The target is the flagellar biosynthesis protein FlgN from Alteromonadaceae.

Target sequence: MSELIKAIKIQFDHLENLIQALDAELHLISTRDAEALINLLKNKEELLTNIQQQDDAISQVFNATSEQERTSDEVTALFEQAKKLVSECEYRTKINQTAVEQGQLRLEHLRTLLLESRAKESMTYDKSGKARGGKSGRGISA

Starting minibinder sequence: DDDDEDLLRWFRLKRYSVLEWELKNLPRLLFFIAILLDNGDGDEDNVREVAELDRRIEKKKKKVKRDLRRFKRDLRR

This is the structural model for those sequences.
Amino acid sequence: MSELIKAIKIQFDHLENLIQALDAELHLISTRDAEALINLLKNKEELLTNIQQQDDAISQVFNATSEQERTSDEVTALFEQAKKLVSECEYRTKINQTAVEQGQLRLEHLRTLLLESRAKESMTYDKSGKARGGKSGRGISA
Amino acid sequence: DDDDEDLLRWFRLKRYSVLEWELKNLPRLLFFIAILLDNGDGDEDNVREVAELDRRIEKKKKKVKRDLRRFKRDLRR
């Protein structure tokens, strides 16, 4: 009994930490702090590894646990609570995905406007082979 | 007995959904970070960390996808 409950509660801590990381992620996307986002992503990658490993640990303990302990009211309530935490993670992930896509589109739009402004300023058409369609996508100079 | 297996199956399915969702979206975040670093001030350490994270995330994404396919196949019996 206590081993299964302990294993499930460890996964709760991981999921709650993921929720906090997802909230922080949204903020960092909006402030465009590259270094903080890198550090957050390192933490998030570790959390995802821990979640996978703990799921395997829960499965092993569950298979070794008596049917009476598996079906206890406490274990059943913990699984229902896990459903809620997972749903909160999925909701936040969708919000953050939208924020990244909008921020990316915004940056690509600004890059296009800057390149057009520089071309008008020179009044000289450059013989570079890139007719705007190089699609490097990564080069933005402010 | 059947209820126990259903609860474990449901929990693993939900957990795989979270992992799948997170790992699917991380490459877009990495690309966004790469755009932010591309201004001439890019720290070599930060660029290296982004490249290393990209590699690790792709490896984990493949593992989770493979495990999820096996899990879904096993549910069909």

Every structure and binding outcome here is computed, not measured.

Trial 1 changes the starting binder by Y to Q at position 16, E to D at 49, L to Q at 53 and K to E at 60. From what the model says, these substitutions likely diminish binding greatly. No reliable complex emerges. Originally, binder K60 forms a salt bridge with target E45, and binder L53 rests against target L41 and K42. Charge repulsion and lost hydrophobic packing may both contribute.

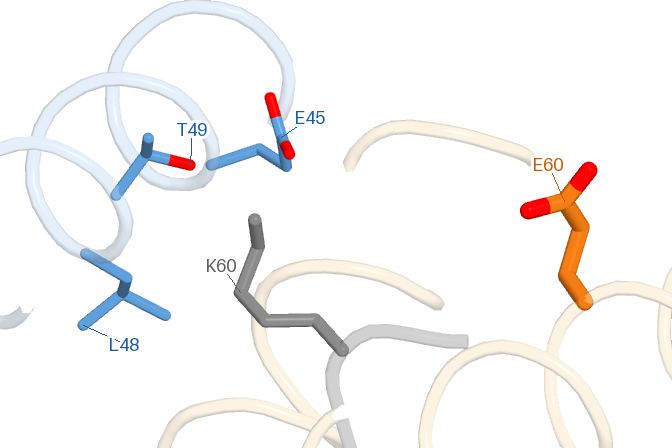
K to E at position 60, overlaid on the earlier pose, with the old side chain gray, the new one orange and target E45, L48 and T49 blue. These views use one predicted model apiece and draw its polar contacts as dashes; the text follows the consensus of the predictions, so the two can differ.

For trial 2, consider L to A at position 8, F to Y at 32, L to I at 36 and K to L at 60. Relative to the start, predicted affinity is raised, making this the current lead. Binder Y32 keeps much of the ring's packing and adds hydrogen bonds to target R32 and the I29 backbone. Binder L60 trades the salt bridge for packing against target L48 and T49, while binder A8 touches target F79 as well as F62. No substitution can be credited alone.

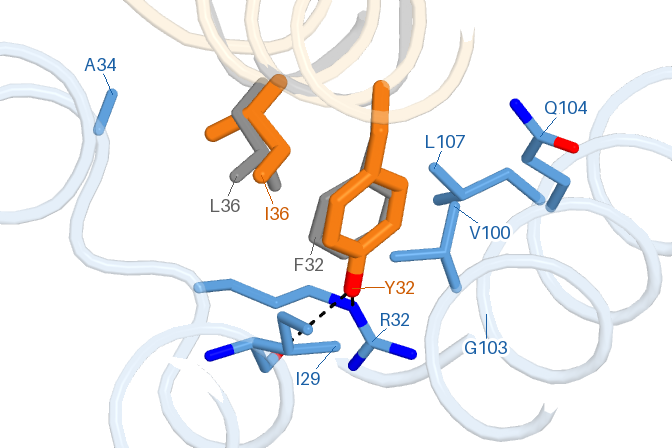
F to Y at position 32 and L to I at 36, near target I29, R32, A34 and L107.

Trial 3 brings I to T at position 33, L to K at 37 and G to S at 40. Bearing these substitutions, the binder is predicted to bind much less strongly than the current lead. Its placement becomes uncertain. In the lead, binder I33 covers target L37, I38 and L41, and binder L37 meets target A34, so polar replacements probably suit this hydrophobic patch poorly.

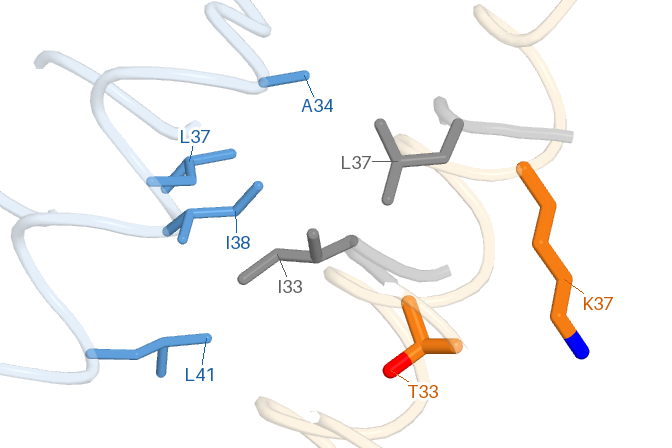
I to T at position 33 and L to K at 37, beside target A34, L37, I38 and L41.

With F to L at position 11 and I to Q at 36 installed in trial 4, the design is expected to prove an inferior binder. Binder L11 keeps contact with target F79 but loses A82. Binder Q36 retains its predecessor's packing and adds a hydrogen bond to the target A34 backbone. That bond may not repay the loss of nonpolar surface.

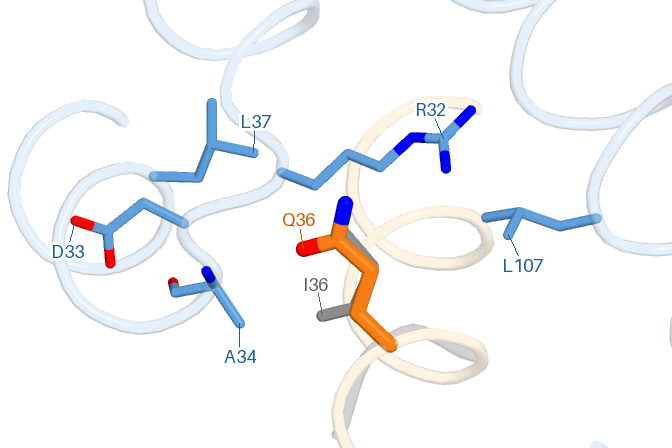
I to Q at position 36, with target R32, D33 and A34.

Trial 5 assesses the variant with L to M at position 26 and K to R at 63, and its modelled binding is stronger than that of the current lead. Where binder L26 meets only target K44, the longer, flexible methionine also reaches L41 and E45. Binder R63 turns a glancing contact with target Q52 into packing and a hydrogen bond. Either could explain the gain, and both carry forward.

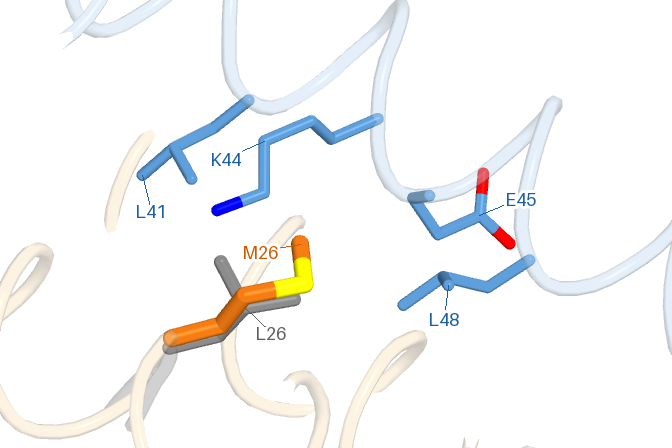
L to M at position 26, among target L41, K44, E45 and L48.

Assuming the binder acquires R to K at position 15, L to K at 23, L to Y at 30 and F to V at 31 in trial 6, the complex is predicted to be far less stable. Binder K15 preserves the salt bridge to target D55, but binder K23 gives up the leucine's contact with target L48. That loss may matter, although the whole binder shifts, which obscures individual effects.

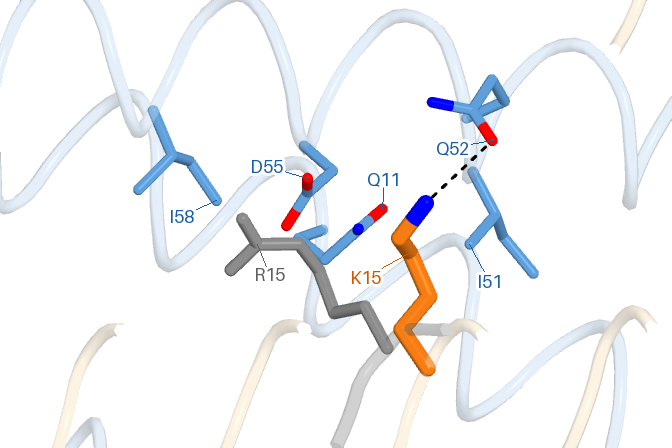
R to K at position 15, near target Q11, I51 and D55.

Trial 7 introduces R to K at position 12, L to I at 53 and R to Q at 56. According to the model, this set likely weakens binding sharply. The bound arrangement is unresolved. In the lead, binder R12 hydrogen-bonds to target S59 and binder R56 pairs with target E45. Neutral glutamine cannot keep that salt bridge, and isoleucine's different branching may fit target L41 less well.

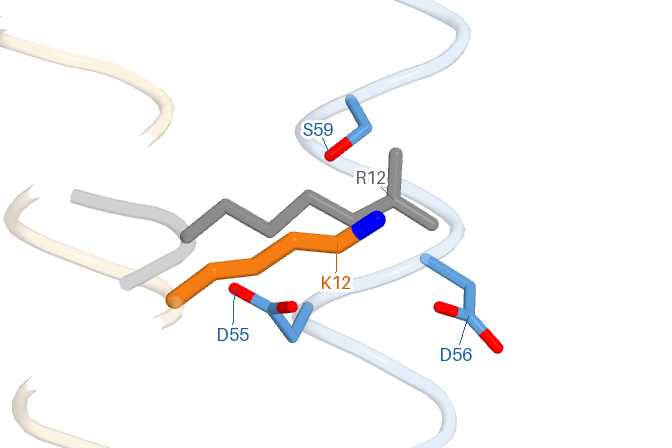
R to K at position 12, beside target D55, D56 and S59.

In trial 8, consider L to M at position 7, N to D at 25 and E to D at 44. Against the current lead, computed affinity is greatly lowered. The model cannot place this binder with confidence. Beforehand, binder L7 lies against target T76 and F79, and binder N25 hydrogen-bonds to target Q97. Aspartate lacks the amide's donor group and brings a charge into the interface, which may be costly.

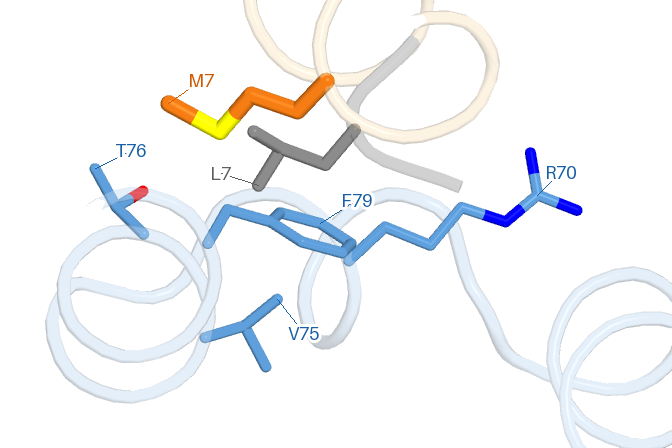
L to M at position 7, with target R70, V75, T76 and F79.

Bearing Y to H at position 16, E to D at 49, L to F at 60 and D to R at 67, the trial 9 binder is predicted to hold the target far less strongly. The shorter binder D49 loses the salt bridge to target K42, a possible cause. Yet binder F60 keeps the leucine's partners, and binder R67 replaces a repulsion from target D56 with a salt bridge. The contacts do not readily explain so large a drop.

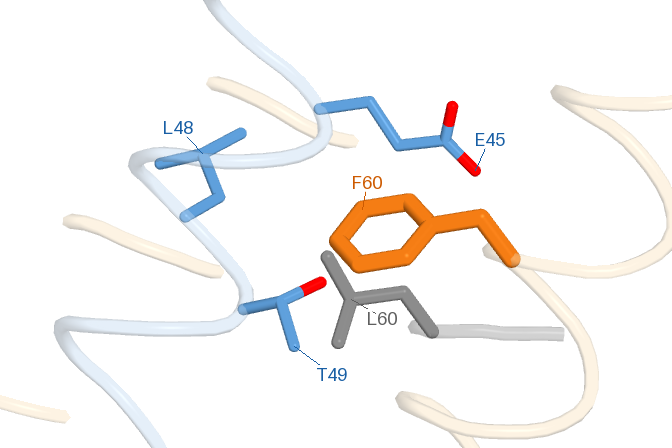
L to F at position 60, near target E45, L48 and T49.

Trial 10 installs I to L at position 36, D to Y at 38, V to A at 50 and R to L at 56, and the result is expected to be a much inferior binder. No dependable pose is found. Alanine offers less than binder V50 for covering target I38, and binder L56 cannot pair with the charge of target E45. Both are plausible costs.

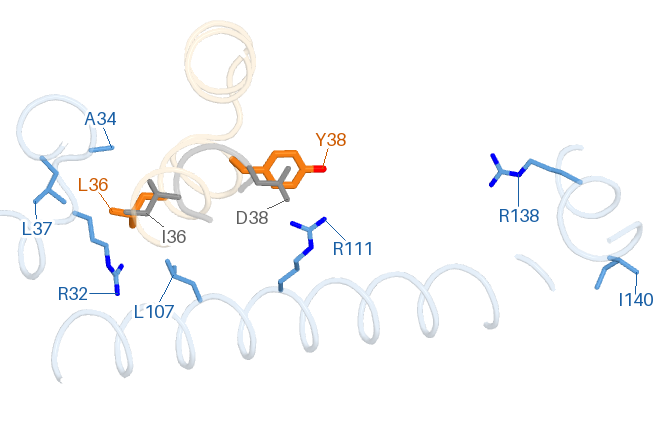
I to L at position 36 and D to Y at 38, with target R32, A34, R111 and R138.

Trial 11 assesses F to A at position 11 with E to Y at 22, and predicted binding is far weaker than that of the current lead. The complex is too uncertain to interpret. In the lead, binder E22 forms a salt bridge with target K44 and a hydrogen bond with T93. A bulky, neutral ring probably disrupts that arrangement, while alanine removes the binder ring that meets target A82.

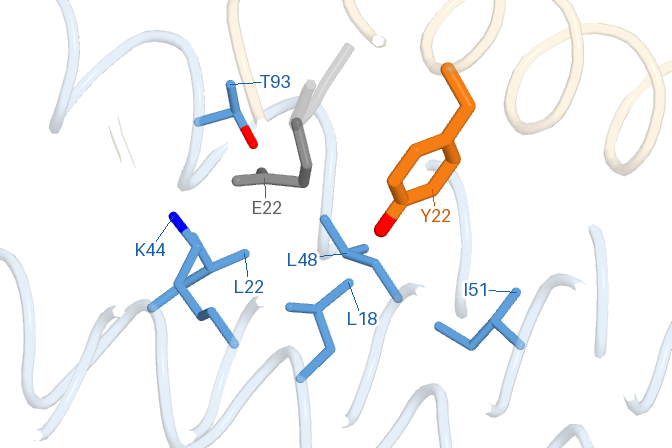
E to Y at position 22, overlaid on the earlier pose, among target L22, K44, L48 and T93.

If the binder acquires F to L at position 11, R to E at 28 and E to Y at 49, as in trial 12, the modelled complex is much less stable. Binder L11 still packs against the target, and binder E28 hydrogen-bonds to target Q104. Binder Y49 touches target K42 but forms no salt bridge. Losing that pairing may hurt, though the contacts leave the size of the decline unexplained.

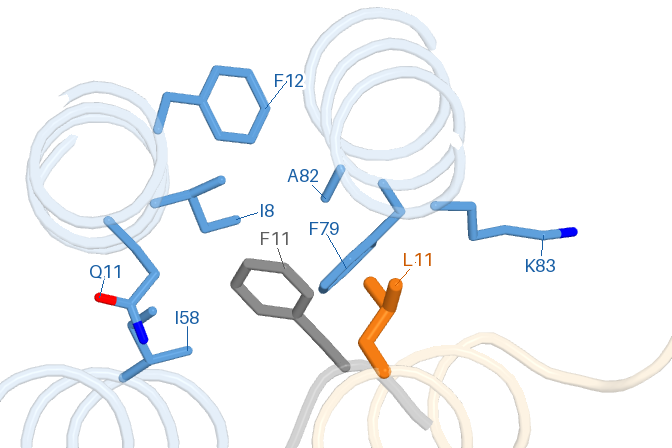
F to L at position 11, near target F12, F79, A82 and K83.

Trial 13 combines E to F at position 22 with F to Y at 31. From what the model says, the pair likely diminishes binding severely. No trustworthy binding mode appears. Binder F31 only grazes target Q104 and E108 in the lead, so suspicion falls mainly on binder F22, which cannot make the polar links to target K44 and T93.

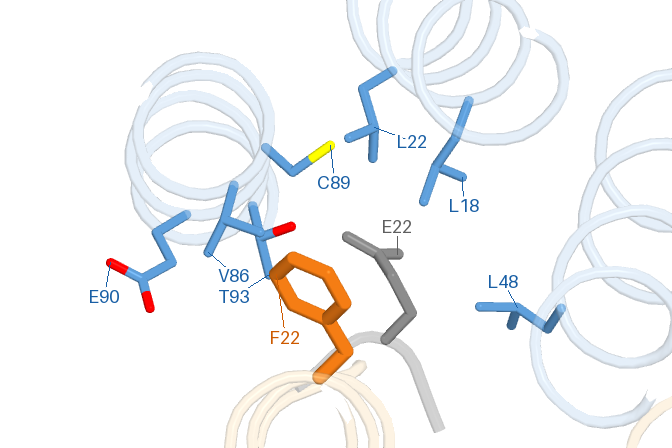
E to F at position 22, with target L18, L22, L48 and T93.

For trial 14, consider E to M at position 22, L to Y at 53, L to R at 60 and R to P at 63. Relative to the current lead, predicted affinity falls steeply. The binder has no well-defined position on the target. Binder position 22 again loses its carboxylate, but a charge beside target L48, a larger ring beside target L41 or proline within the binder's second helix could each do harm too.

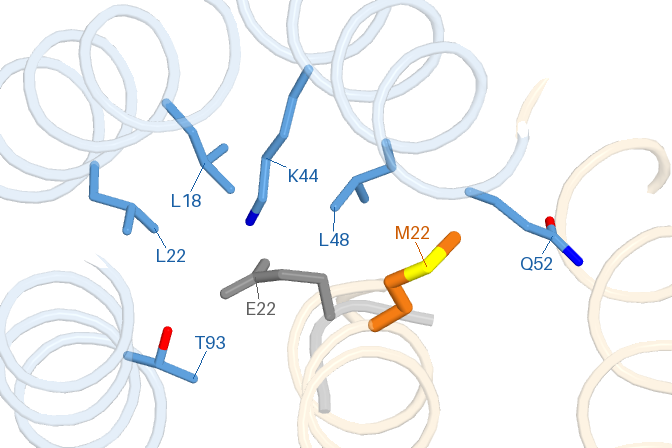
E to M at position 22, beside target K44, L48, Q52 and T93.

Bearing W to I at position 10 and Y to F at 32 in trial 15, the binder is predicted to bind with about unchanged strength, and the current lead stays. Binder I10 only brushes target K83, where tryptophan packs. Binder F32 loses the hydrogen bond to the target I29 backbone but keeps its packing and adds target V100. This suggests that the hydroxyl is dispensable, unless the substitutions offset each other.

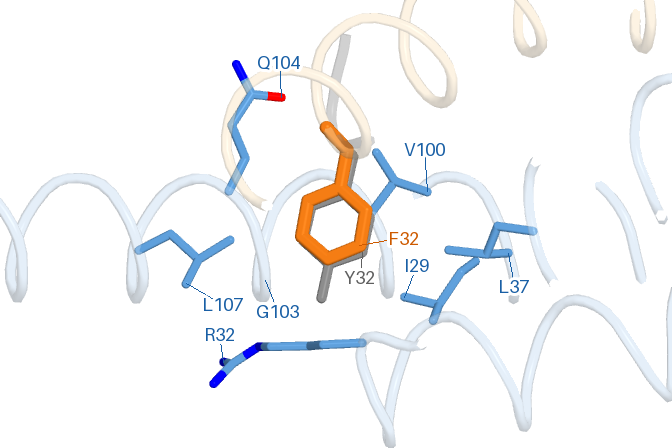
Y to F at position 32, among target I29, V100, G103 and L107.

With R to I at position 15, I to T at 57 and D to M at 67 installed in trial 16, the design is expected to prove a superior binder and becomes the current lead. Binder I15 gives up the salt bridge to target D55 but gains hydrophobic contact with target L15 and I51. Binder M67 loses a hydrogen bond to target Q52 while removing a like charge near target D56. Binder position 57 remains peripheral. Better packing and reduced repulsion are both plausible contributors.

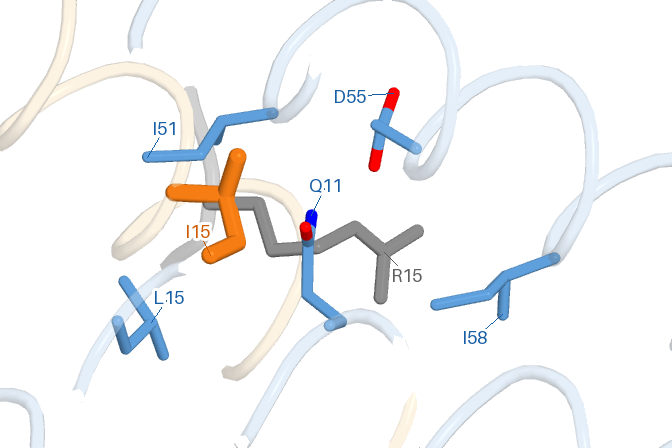
R to I at position 15, with target Q11, L15, I51 and D55.

The best design overall carries the substitutions of trials 2, 5 and 16 and is predicted to bind far better than the start, with a confidently modelled interface.

Final sequence: DDDDEDLARWFRLKIYSVLEWELKNMPRLLFYIAIILDNGDGDEDNVREVAELDRRTEKLKKRVKRMLRRFKRDLRR

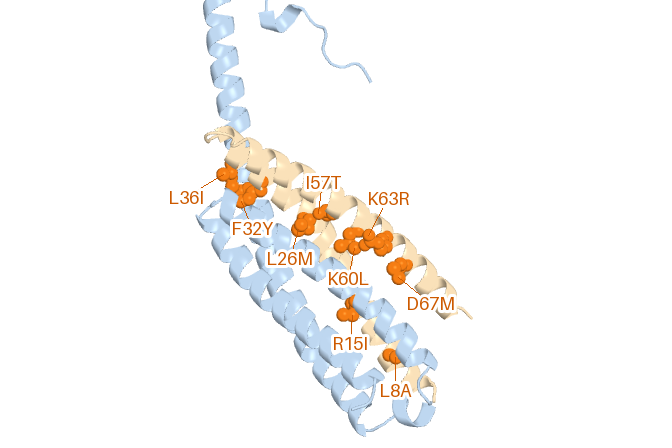
The whole final complex, with the target pale blue, the binder pale orange and side chains that differ from the start as orange spheres.

Against FlgN, the predictions favor a long, largely hydrophobic face on the binder's first helix, supported by its second. In the best design, F11 meets target F79 and A82, I15 meets target L15 and I51, and M26 meets target L41 and K44. Binder leucines 19, 23 and 60 cover target L48, while binder I33, I36, L37, V50 and L53 cover the stretch around target A34, I38 and L41. Binder position 32 appears to suit an aromatic ring, either Y or F.

The predictions also favor keeping particular charge pairs: binder E22 with target K44, binder E49 with target K42, and binder R56 with target E45. Every variant that replaces one of these is predicted to bind far worse, whereas the starting salt bridges at binder positions 15 and 60 can give way to aliphatic side chains. The models argue against shrinking binder F11, putting polar residues at binder positions 23, 33, 37 or 53, and placing acids beside target E45 or D56. Since every trial changes several residues, each of these preferences remains an inference.